The target was the ATP synthase epsilon chain from Desulfurobacteriaceae.

Target sequence: MAGKGIPAEMKLQLASATGKHYELTVKEVYVETDDGDLGVLPGHQPEFYRISAGFVSCRTADGEEVRKLVYNGFVQVEPDVVRIGVQEIYEPGEVDVEAVEREVAELKELLTSLGEEEEARRAEVEAEIARKEKLIRKAR

Starting minibinder sequence: MKVDLDLSGMSEEEAYDVIEEEIENLAEEYPDDKVFVIKVKYKDLLYQVFVLVYKDEDGEEKYTLLVENGGSIYFEIR

Predicted starting complex, target first:
């Protein structure tokens, strides 16, 4: 049992499909998930949640505060690490909201062109619209 | 709409094997990338498969997968 006590610190590993990677030693991570807001301290039980869009915040061991907005992925919690894999990571204020609004409008137009028999495609488009609308709300 | 993999007609075990092979190929082709998103058609449903590549405490490469169709879903660690 040597070394079995609750760790004083943990890692935050955050990565995007667009090639952004962050690894930080942190005392605490806060994550907004589809199932509610999550505060993680070292020793937290394993958990797994979907993220449509939400903020990830932490305080590093050096006392620096870090805040990112993440889009479309998940958080995996283990006692010594929080892993977040997402489609995209933004700095606060980095989202081009007007561009995302145009993407939503295009998706809504696509949705009107899909027939009733294209249920799977319609569901995918509806989910993408919902995720992008959440991103807009978070970014404003 | 573009689907990366059409696995219709397979058993779930077979479909999972094909997804794992694609992940391995992507990780080999793009060794610096940590996240992949694969679109999969299976039994008339469209799925997104999110893949997070990481190293465990022993230095072994692992994958965490999220498989989702429109809001339902599922995960696994390899």
């Amino acid at each position: 049992m040597a070394g079995k006590g609750i760790p004083a610190e943990m890692k935050l590993q955050l990565a995007s499909a667009t090639g952004k990677h962050y690894e930080l030693t942190v005392k605490e991570v806060y994550v907004e998930t589809d199932d509610g807001d999550l505060g993680v301290l070292p020793g937290h039980q394993p958990e797994f949640y979907r993220i449509s869009a939400g903020f990830v915040s932490c305080r590093t061991a050096d006392g620096e505060e870090v805040r990112k907005l993440v889009y479309n992925g998940f958080v995996q919690v283990e006692p010594d690490v929080v892993r977040i894999g997402v489609q995209e990571i933004y700095e606060p204020g980095e989202v081009d909201v007007e561009a995302v609004e145009r993407e939503v409008a295009e998706l809504k137009e696509l949705l009107t062109s899909l027939g009733e028999e294209e249920e799977a495609r319609r569901a995918e488009v509806e989910a993408e619209i919902a995720r992008k609308e959440k991103l807009i709300r978070k970014a404003r | 709409m573009k689907v990366d993999l059409d696995l219709s007609g397979m058993s779930e075990e077979e479909a999972y094997d094909v997804i794992e092979e694609e992940i391995e190929n992507l990780a080999e082709e793009y060794p610096d990338d940590k996240v992949f998103v694969i679109k999969v058609k299976y039994k008339d449903l469209l799925y997104q498969v999110f893949v997070l590549v990481y190293k465990d405490e022993d230095g072994e490469e692992k994958y965490t997968l999220l498989v989702e169709n429109g809001g339902s879903i599922y995960f696994e660690i390899r």

All structures and changes in binding were computed predictions, with designs compared by a score and nothing measured in the lab.

The first variant combined two binder mutations, valine 35 to leucine and glutamate 68 to tryptophan, and was predicted to be severely damaging relative to the starting design, which remained the reference. On the binder's first strand, Val35 had rested against the target's Ala15, Ser16, Ala17 and Gly85. On its third strand, Glu68 had formed a salt bridge with target Arg50. Tryptophan cannot supply that charge, but the variant could not be placed reliably on the target, and neither mutation could be blamed alone.

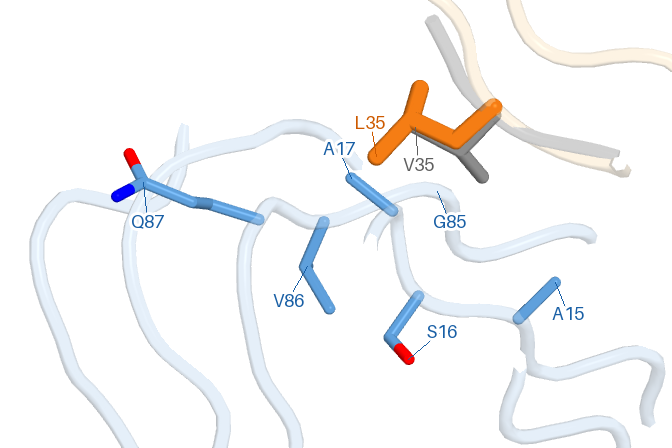
Valine 35 to leucine, overlaid on the reference pose, with the old side chain in gray, the new one in orange and target residues, including Ala15, Ala17 and Gly85, in blue. Dashes in these pictures mark polar contacts in a single prediction; only those that persist from model to model count as bonds in the text.

Changing leucine 66 to asparagine made the modelled interface deteriorate. From the binder's third strand, Leu66 had touched the target's Phe48, Arg50 and Phe74, whereas Asn66 reached only the phenylalanines. A polar amide was probably a poor neighbour for these rings, which offer little to replace its hydrogen bonds with water.

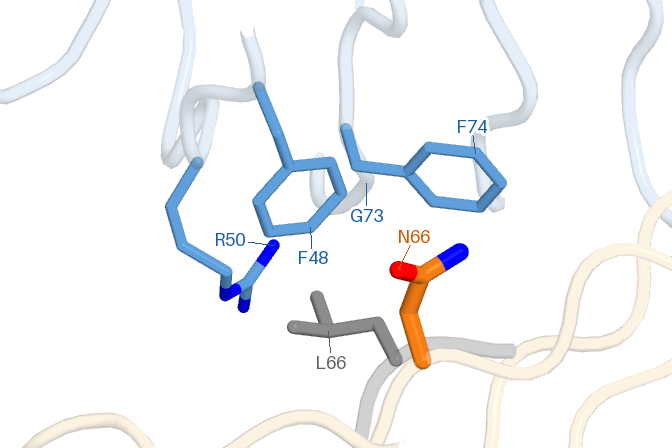
Leucine 66 to asparagine, beside target Phe48, Arg50 and Phe74.

Isoleucine 77 to methionine was predicted to be harmless, though no gain. Ile77, on the binder's fourth strand, had only grazed target Gln76 and Glu78, and methionine made no consistent contact, so there was apparently little to lose. The reference was unchanged.

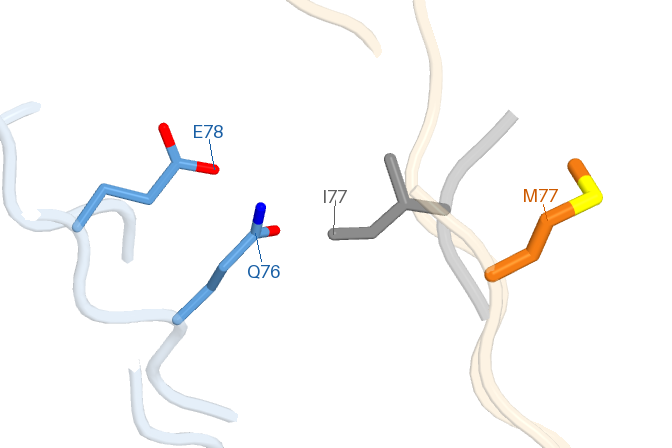
Isoleucine 77 to methionine, with target Gln76 and Glu78.

Changing leucine 66 to alanine improved the modelled interface, and this variant became the reference. Ala66 kept contact with target Phe48 and Phe74 and, like asparagine, gave up Arg50, so that loss could not explain their opposite outcomes. Elsewhere, binder Gln48 gained a hydrogen bond to target Asn72, and binder Ile73 settled against target Phe48. A small nonpolar side chain may have let the surrounding strands fit more closely without putting a polar group against the rings.

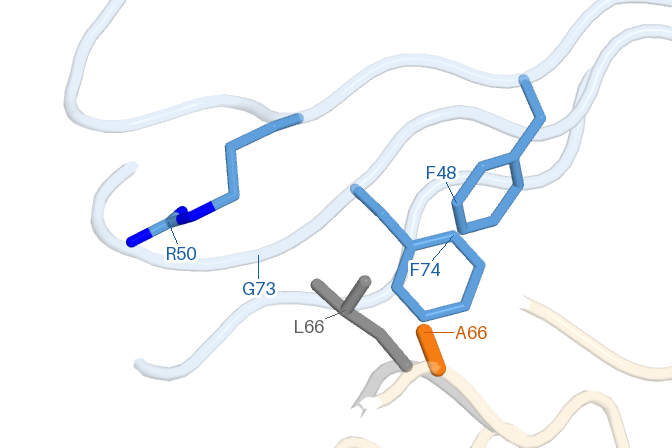
Leucine 66 to alanine, beside target Phe48, Arg50 and Phe74.

Phenylalanine 75 to tyrosine was predicted to be advantageous and joined Ala66 in the reference. Both rings lay against target Phe48 from the binder's fourth strand. Tyrosine preserved the aromatic contact while adding a hydroxyl, but no new hydrogen bond to the target appeared, and the contacts did not explain the gain.

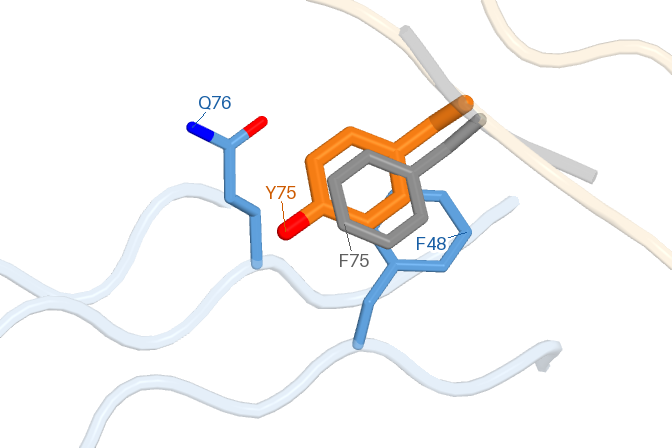
Phenylalanine 75 to tyrosine, with target Phe48 and Gln76.

The mutation of leucine 45 to glutamate left the design level by the score and was not kept. Either side chain, on the binder's second strand, merely brushed Ala120 in a target helix. The position was probably too peripheral for a new charge to matter.

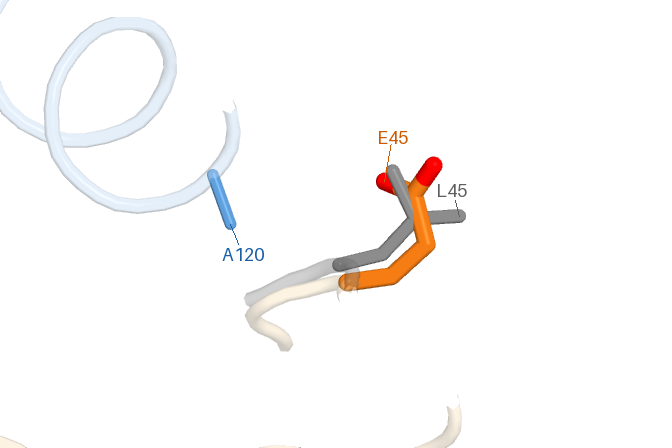
Leucine 45 to glutamate, near target Ala120.

Valine 35 to phenylalanine, together with leucine 46 to tyrosine, was predicted to boost binding, and both were carried forward. Binder Phe35 retained valine's contacts with target Ala15, Ser16 and Ala17 and extended to Phe74, Gly85 and Val86. Small residues such as alanine and glycine leave space on the face of a sheet, which the ring plausibly filled. On the binder's second strand, Tyr46 kept leucine's contacts with Ala120 and Glu124 in the target helix and added Arg121. Binder Tyr54 also gained a hydrogen bond to target Gln76, while binder Leu52 and Ala66 lost touch with target Gly85 and Phe48, respectively. Since the mutations arrived together, the credit could not be divided.

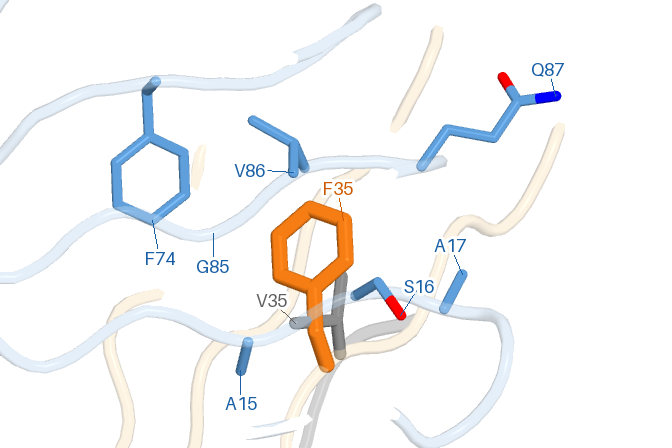
Valine 35 to phenylalanine, among target Ala15, Ser16, Ala17, Phe74, Gly85 and Val86.

Glycine 71 to tyrosine was predicted to be tolerated, without displacing the reference. This binder loop position only skimmed target Arg50 before and after, so the added ring apparently found no surface to cover. A new contact between binder Val37 and target Gln87 brought no evident benefit.

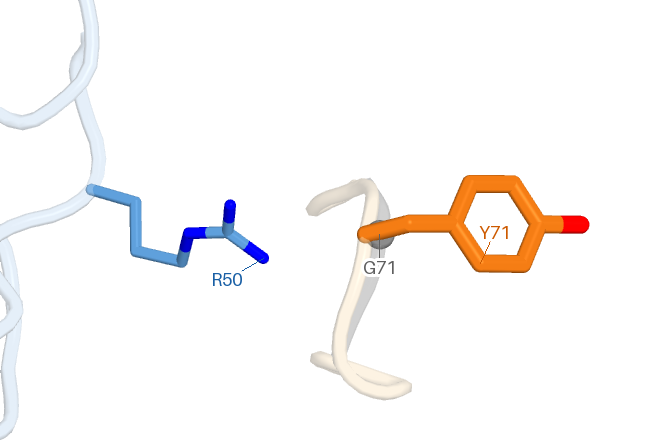
Glycine 71 to tyrosine, near target Arg50.

A variant pairing phenylalanine 35 to leucine with glutamine 48 to serine was inferior by the score. Binder Leu35 still met target Ala15, Ser16, Ala17 and Gly85 but fell short of Phe74 and Val86. On the binder's second strand, the shorter Ser48 lost glutamine's hydrogen bond to target Asn72. Hydrogen bonds from binder Tyr54 to target Gln76 and from the backbone of binder Gly70 to target Arg50 also disappeared, and binder Lys39 came near the like charge of target Arg131. Reduced packing, poorer polar interactions or both could have been responsible.

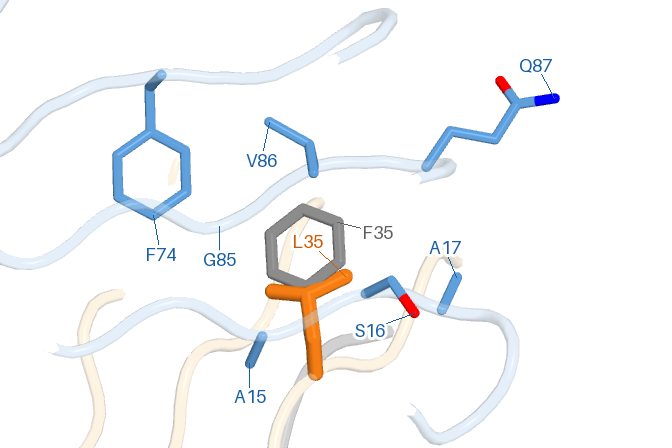
Phenylalanine 35 to leucine, among target Ala15, Ser16, Ala17, Phe74, Gly85 and Val86.

With threonine 64 to isoleucine, the modelled interface held steady, and threonine stayed in the reference. Isoleucine, on the binder's third strand, maintained the packing against target Phe74 and Gln76 but could not reproduce threonine's hydrogen bond to Gln76. Binder Tyr54 lost its bond to the same residue. New contacts from binder Val37 and Leu52 to target Gln87 and Gly85, respectively, may have compensated.

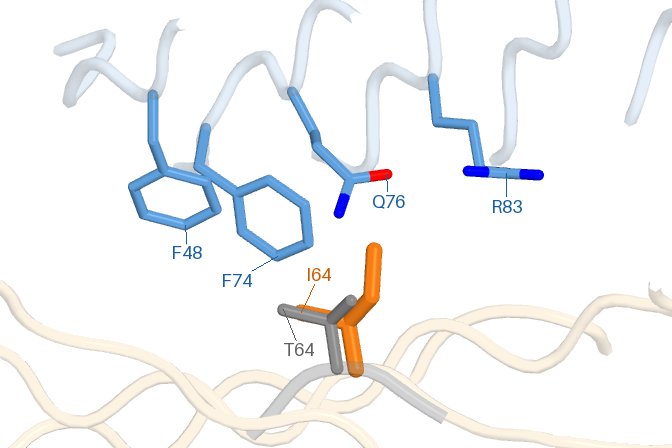
Threonine 64 to isoleucine, with target Phe48, Phe74, Gln76 and Arg83.

Lysine 2 to isoleucine was predicted to be neutral and was not retained. Lys2, in the binder's N-terminal loop, had lacked a stable partner on the target. Isoleucine lay against target Ala17 and Gln87, and binder Met1 formed a backbone-to-backbone hydrogen bond with that alanine. Extra contacts alone were thus no guarantee of a better design.

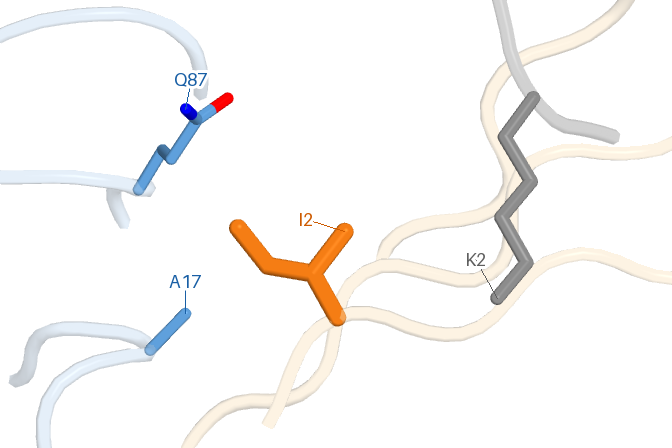
Lysine 2 to isoleucine, with the old binder overlaid on the new pose beside target Ala17 and Gln87.

Valine 37 to isoleucine came out about equal by the score, so the reference stood. The extra carbon on the binder's first strand turned a glancing contact with target Ala17 into packing against Ala17 and Gln87. As in the preceding variant, covering this patch seemed to add little.

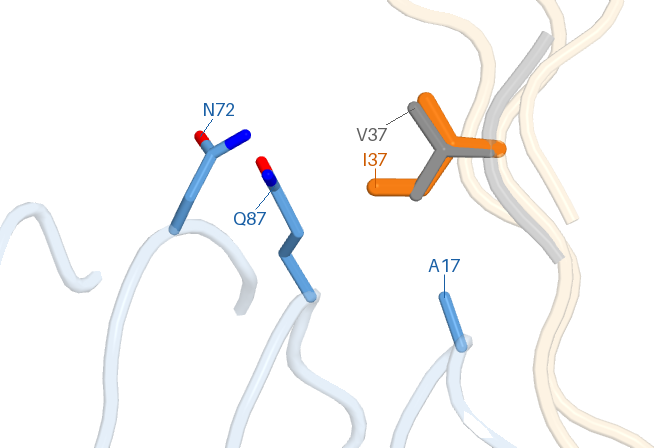
Valine 37 to isoleucine, with target Ala17, Asn72 and Gln87.

Mutating aspartate 44 to asparagine was predicted to be harmless but was not adopted. This binder loop residue stayed at the fringe of target Ala120 with or without its charge, suggesting that the charge mattered little. Binder Val37 again picked up target Gln87.

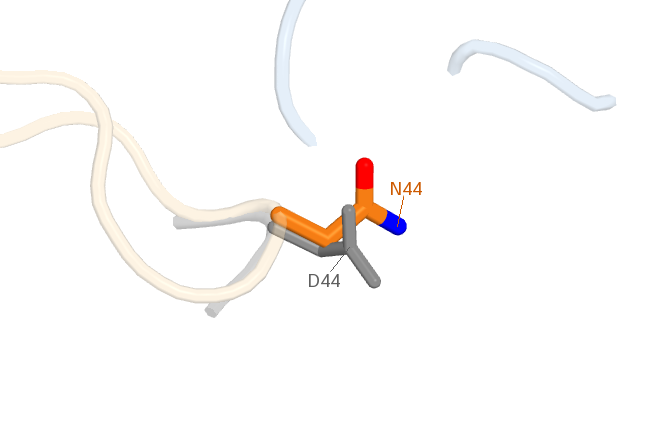
Aspartate 44 to asparagine, with no target residue close enough to be drawn.

After the change of isoleucine 77 to valine, the modelled interface neither improved nor deteriorated, and isoleucine remained. Valine kept a faint contact with target Gln76 and lost the one with Glu78. The hydrogen bond from binder Tyr54 to target Gln76 also vanished, again at no apparent cost.

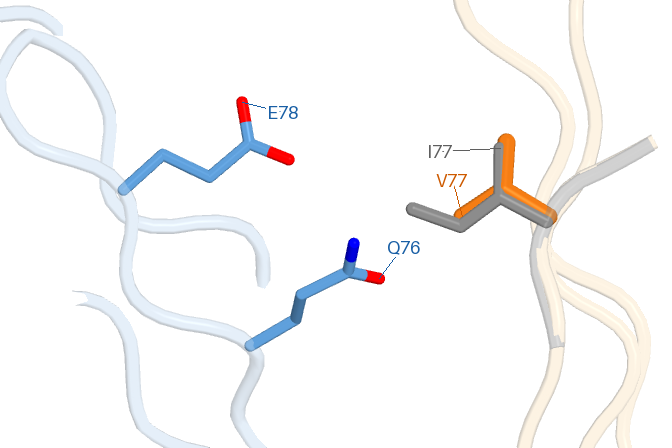
Isoleucine 77 to valine, with target Gln76 and Glu78.

Valine 37 to isoleucine plus tyrosine 54 to phenylalanine was predicted to be tolerated, leaving the reference as it was. Binder Ile37 once more covered target Ala17 and Gln87, and binder Leu52 regained target Gly85. On the binder's second strand, Phe54 still leaned against target Arg83 but lacked the hydroxyl that had bonded to Gln76. That bond appeared dispensable, although the added packing could have masked a cost.

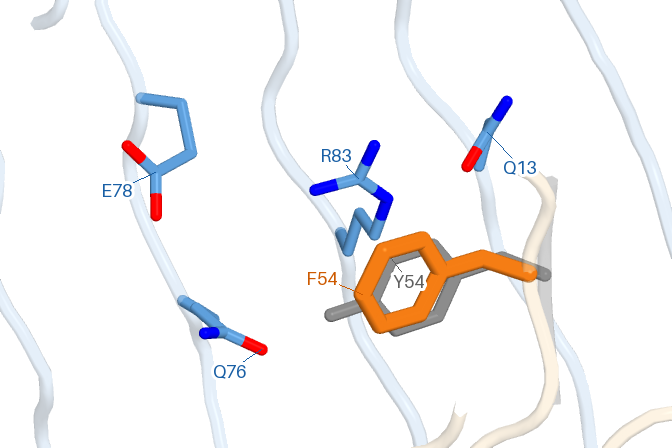
Tyrosine 54 to phenylalanine, with target Gln13, Gln76, Glu78 and Arg83.

Lysine 55 to glutamate made no appreciable difference to predicted binding and was set aside. Reversing a positive charge near target Arg83 could in principle create an attraction. However, both side chains on the binder's second strand made only marginal contact with the arginine, and no salt bridge formed.

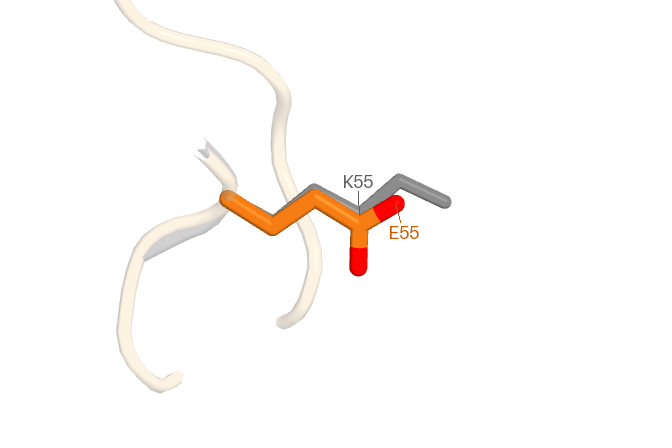
Lysine 55 to glutamate, with no target residue near enough to be shown.

Phenylalanine 35 to arginine was predicted to diminish binding sharply. Binder Phe35 had covered the largely nonpolar target patch around Ala15, Ala17, Phe74, Gly85 and Val86, and the variant yielded no trustworthy arrangement of the complex. The likely cause was the loss of ring packing combined with the cost of burying a charge there.

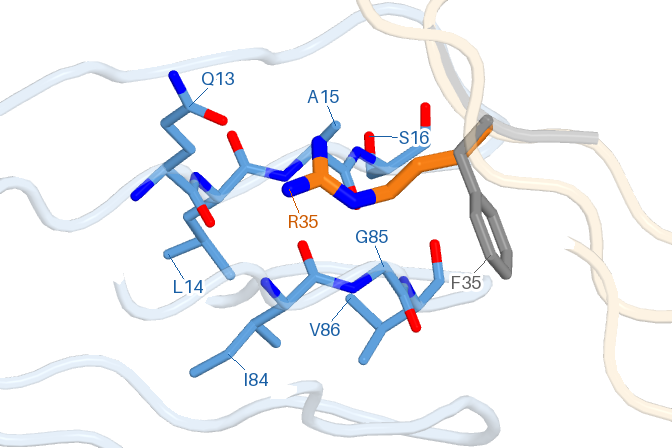
Phenylalanine 35 to arginine, overlaid on the reference pose near target Ala15, Ser16, Gly85 and Val86.

Phenylalanine 50 to glutamate was far inferior by the score. From the binder's second strand, Phe50 had lain across target Asn72, Gly73 and Phe74. Of these, glutamate kept only Phe74. It formed a salt bridge with target Arg50, but that arginine lost its hydrogen bond to the backbone of binder Gly70. A new ion pair apparently could not replace a broad ring lying on the target's strand.

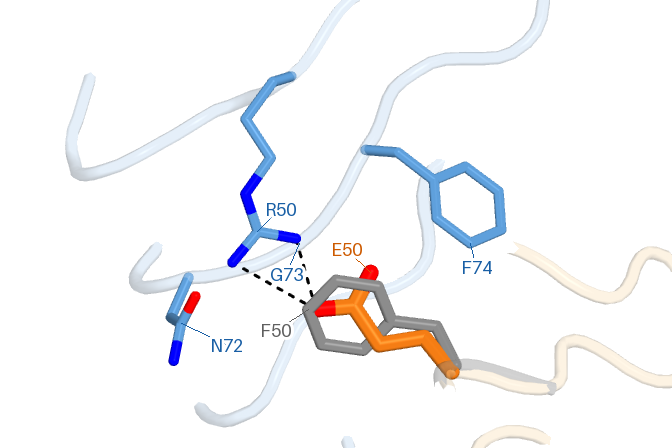
Phenylalanine 50 to glutamate, with target Arg50, Asn72, Gly73 and Phe74.

Isoleucine 73 to valine was predicted to be harmful. Ile73, on the binder's fourth strand, had spanned target Phe48 and Arg50, whereas valine reached only Phe48. The shorter reach probably accounted for the decline, which a renewed contact between binder Leu52 and target Gly85 did not offset.

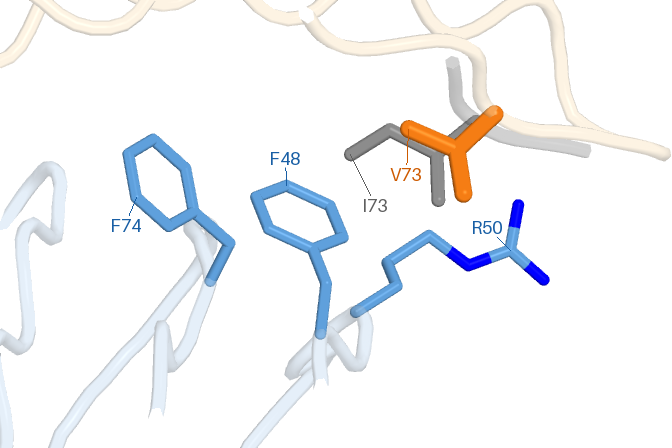
Isoleucine 73 to valine, beside target Phe48, Arg50 and Phe74.

The best design overall carried valine 35 to phenylalanine, leucine 46 to tyrosine, leucine 66 to alanine and phenylalanine 75 to tyrosine. It was far superior to the starting design by the score, and its interface was predicted with confidence.

Final minibinder sequence: MKVDLDLSGMSEEEAYDVIEEEIENLAEEYPDDKFFVIKVKYKDLYYQVFVLVYKDEDGEEKYTLAVENGGSIYYEIR

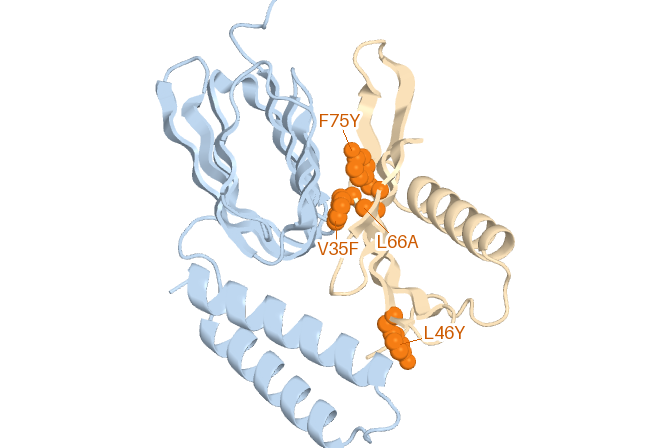
The whole final complex, with the target in pale blue, the binder in pale orange and the side chains that differ from the start as orange spheres.

The predictions favored a binder that covered the target's strands with aromatic and other nonpolar side chains of suitable size. Phenylalanine suited binder position 35, over the target patch around Ala15 and Gly85, and position 50, over target Asn72, Gly73 and Phe74. Around the target's Phe48, Arg50 and Phe74, the preferred binder residues were a small alanine at 66, isoleucine rather than valine at 73, and tyrosine at 75. Binder Tyr46 covered the target helix, though its benefit was seen only together with Phe35.

The favored design also kept a hydrogen bond from binder Gln48 to target Asn72 and a salt bridge from binder Glu68 to target Arg50, neither of which was tested alone. Hydrogen bonds to target Gln76 seemed replaceable, while extra packing near target Gln87 and charge changes at the rim offered no predicted gain. The predictions argued against a polar amide at binder position 66 and, most strongly, against trading the rings at positions 35 and 50 for charged side chains, even when a salt bridge could form.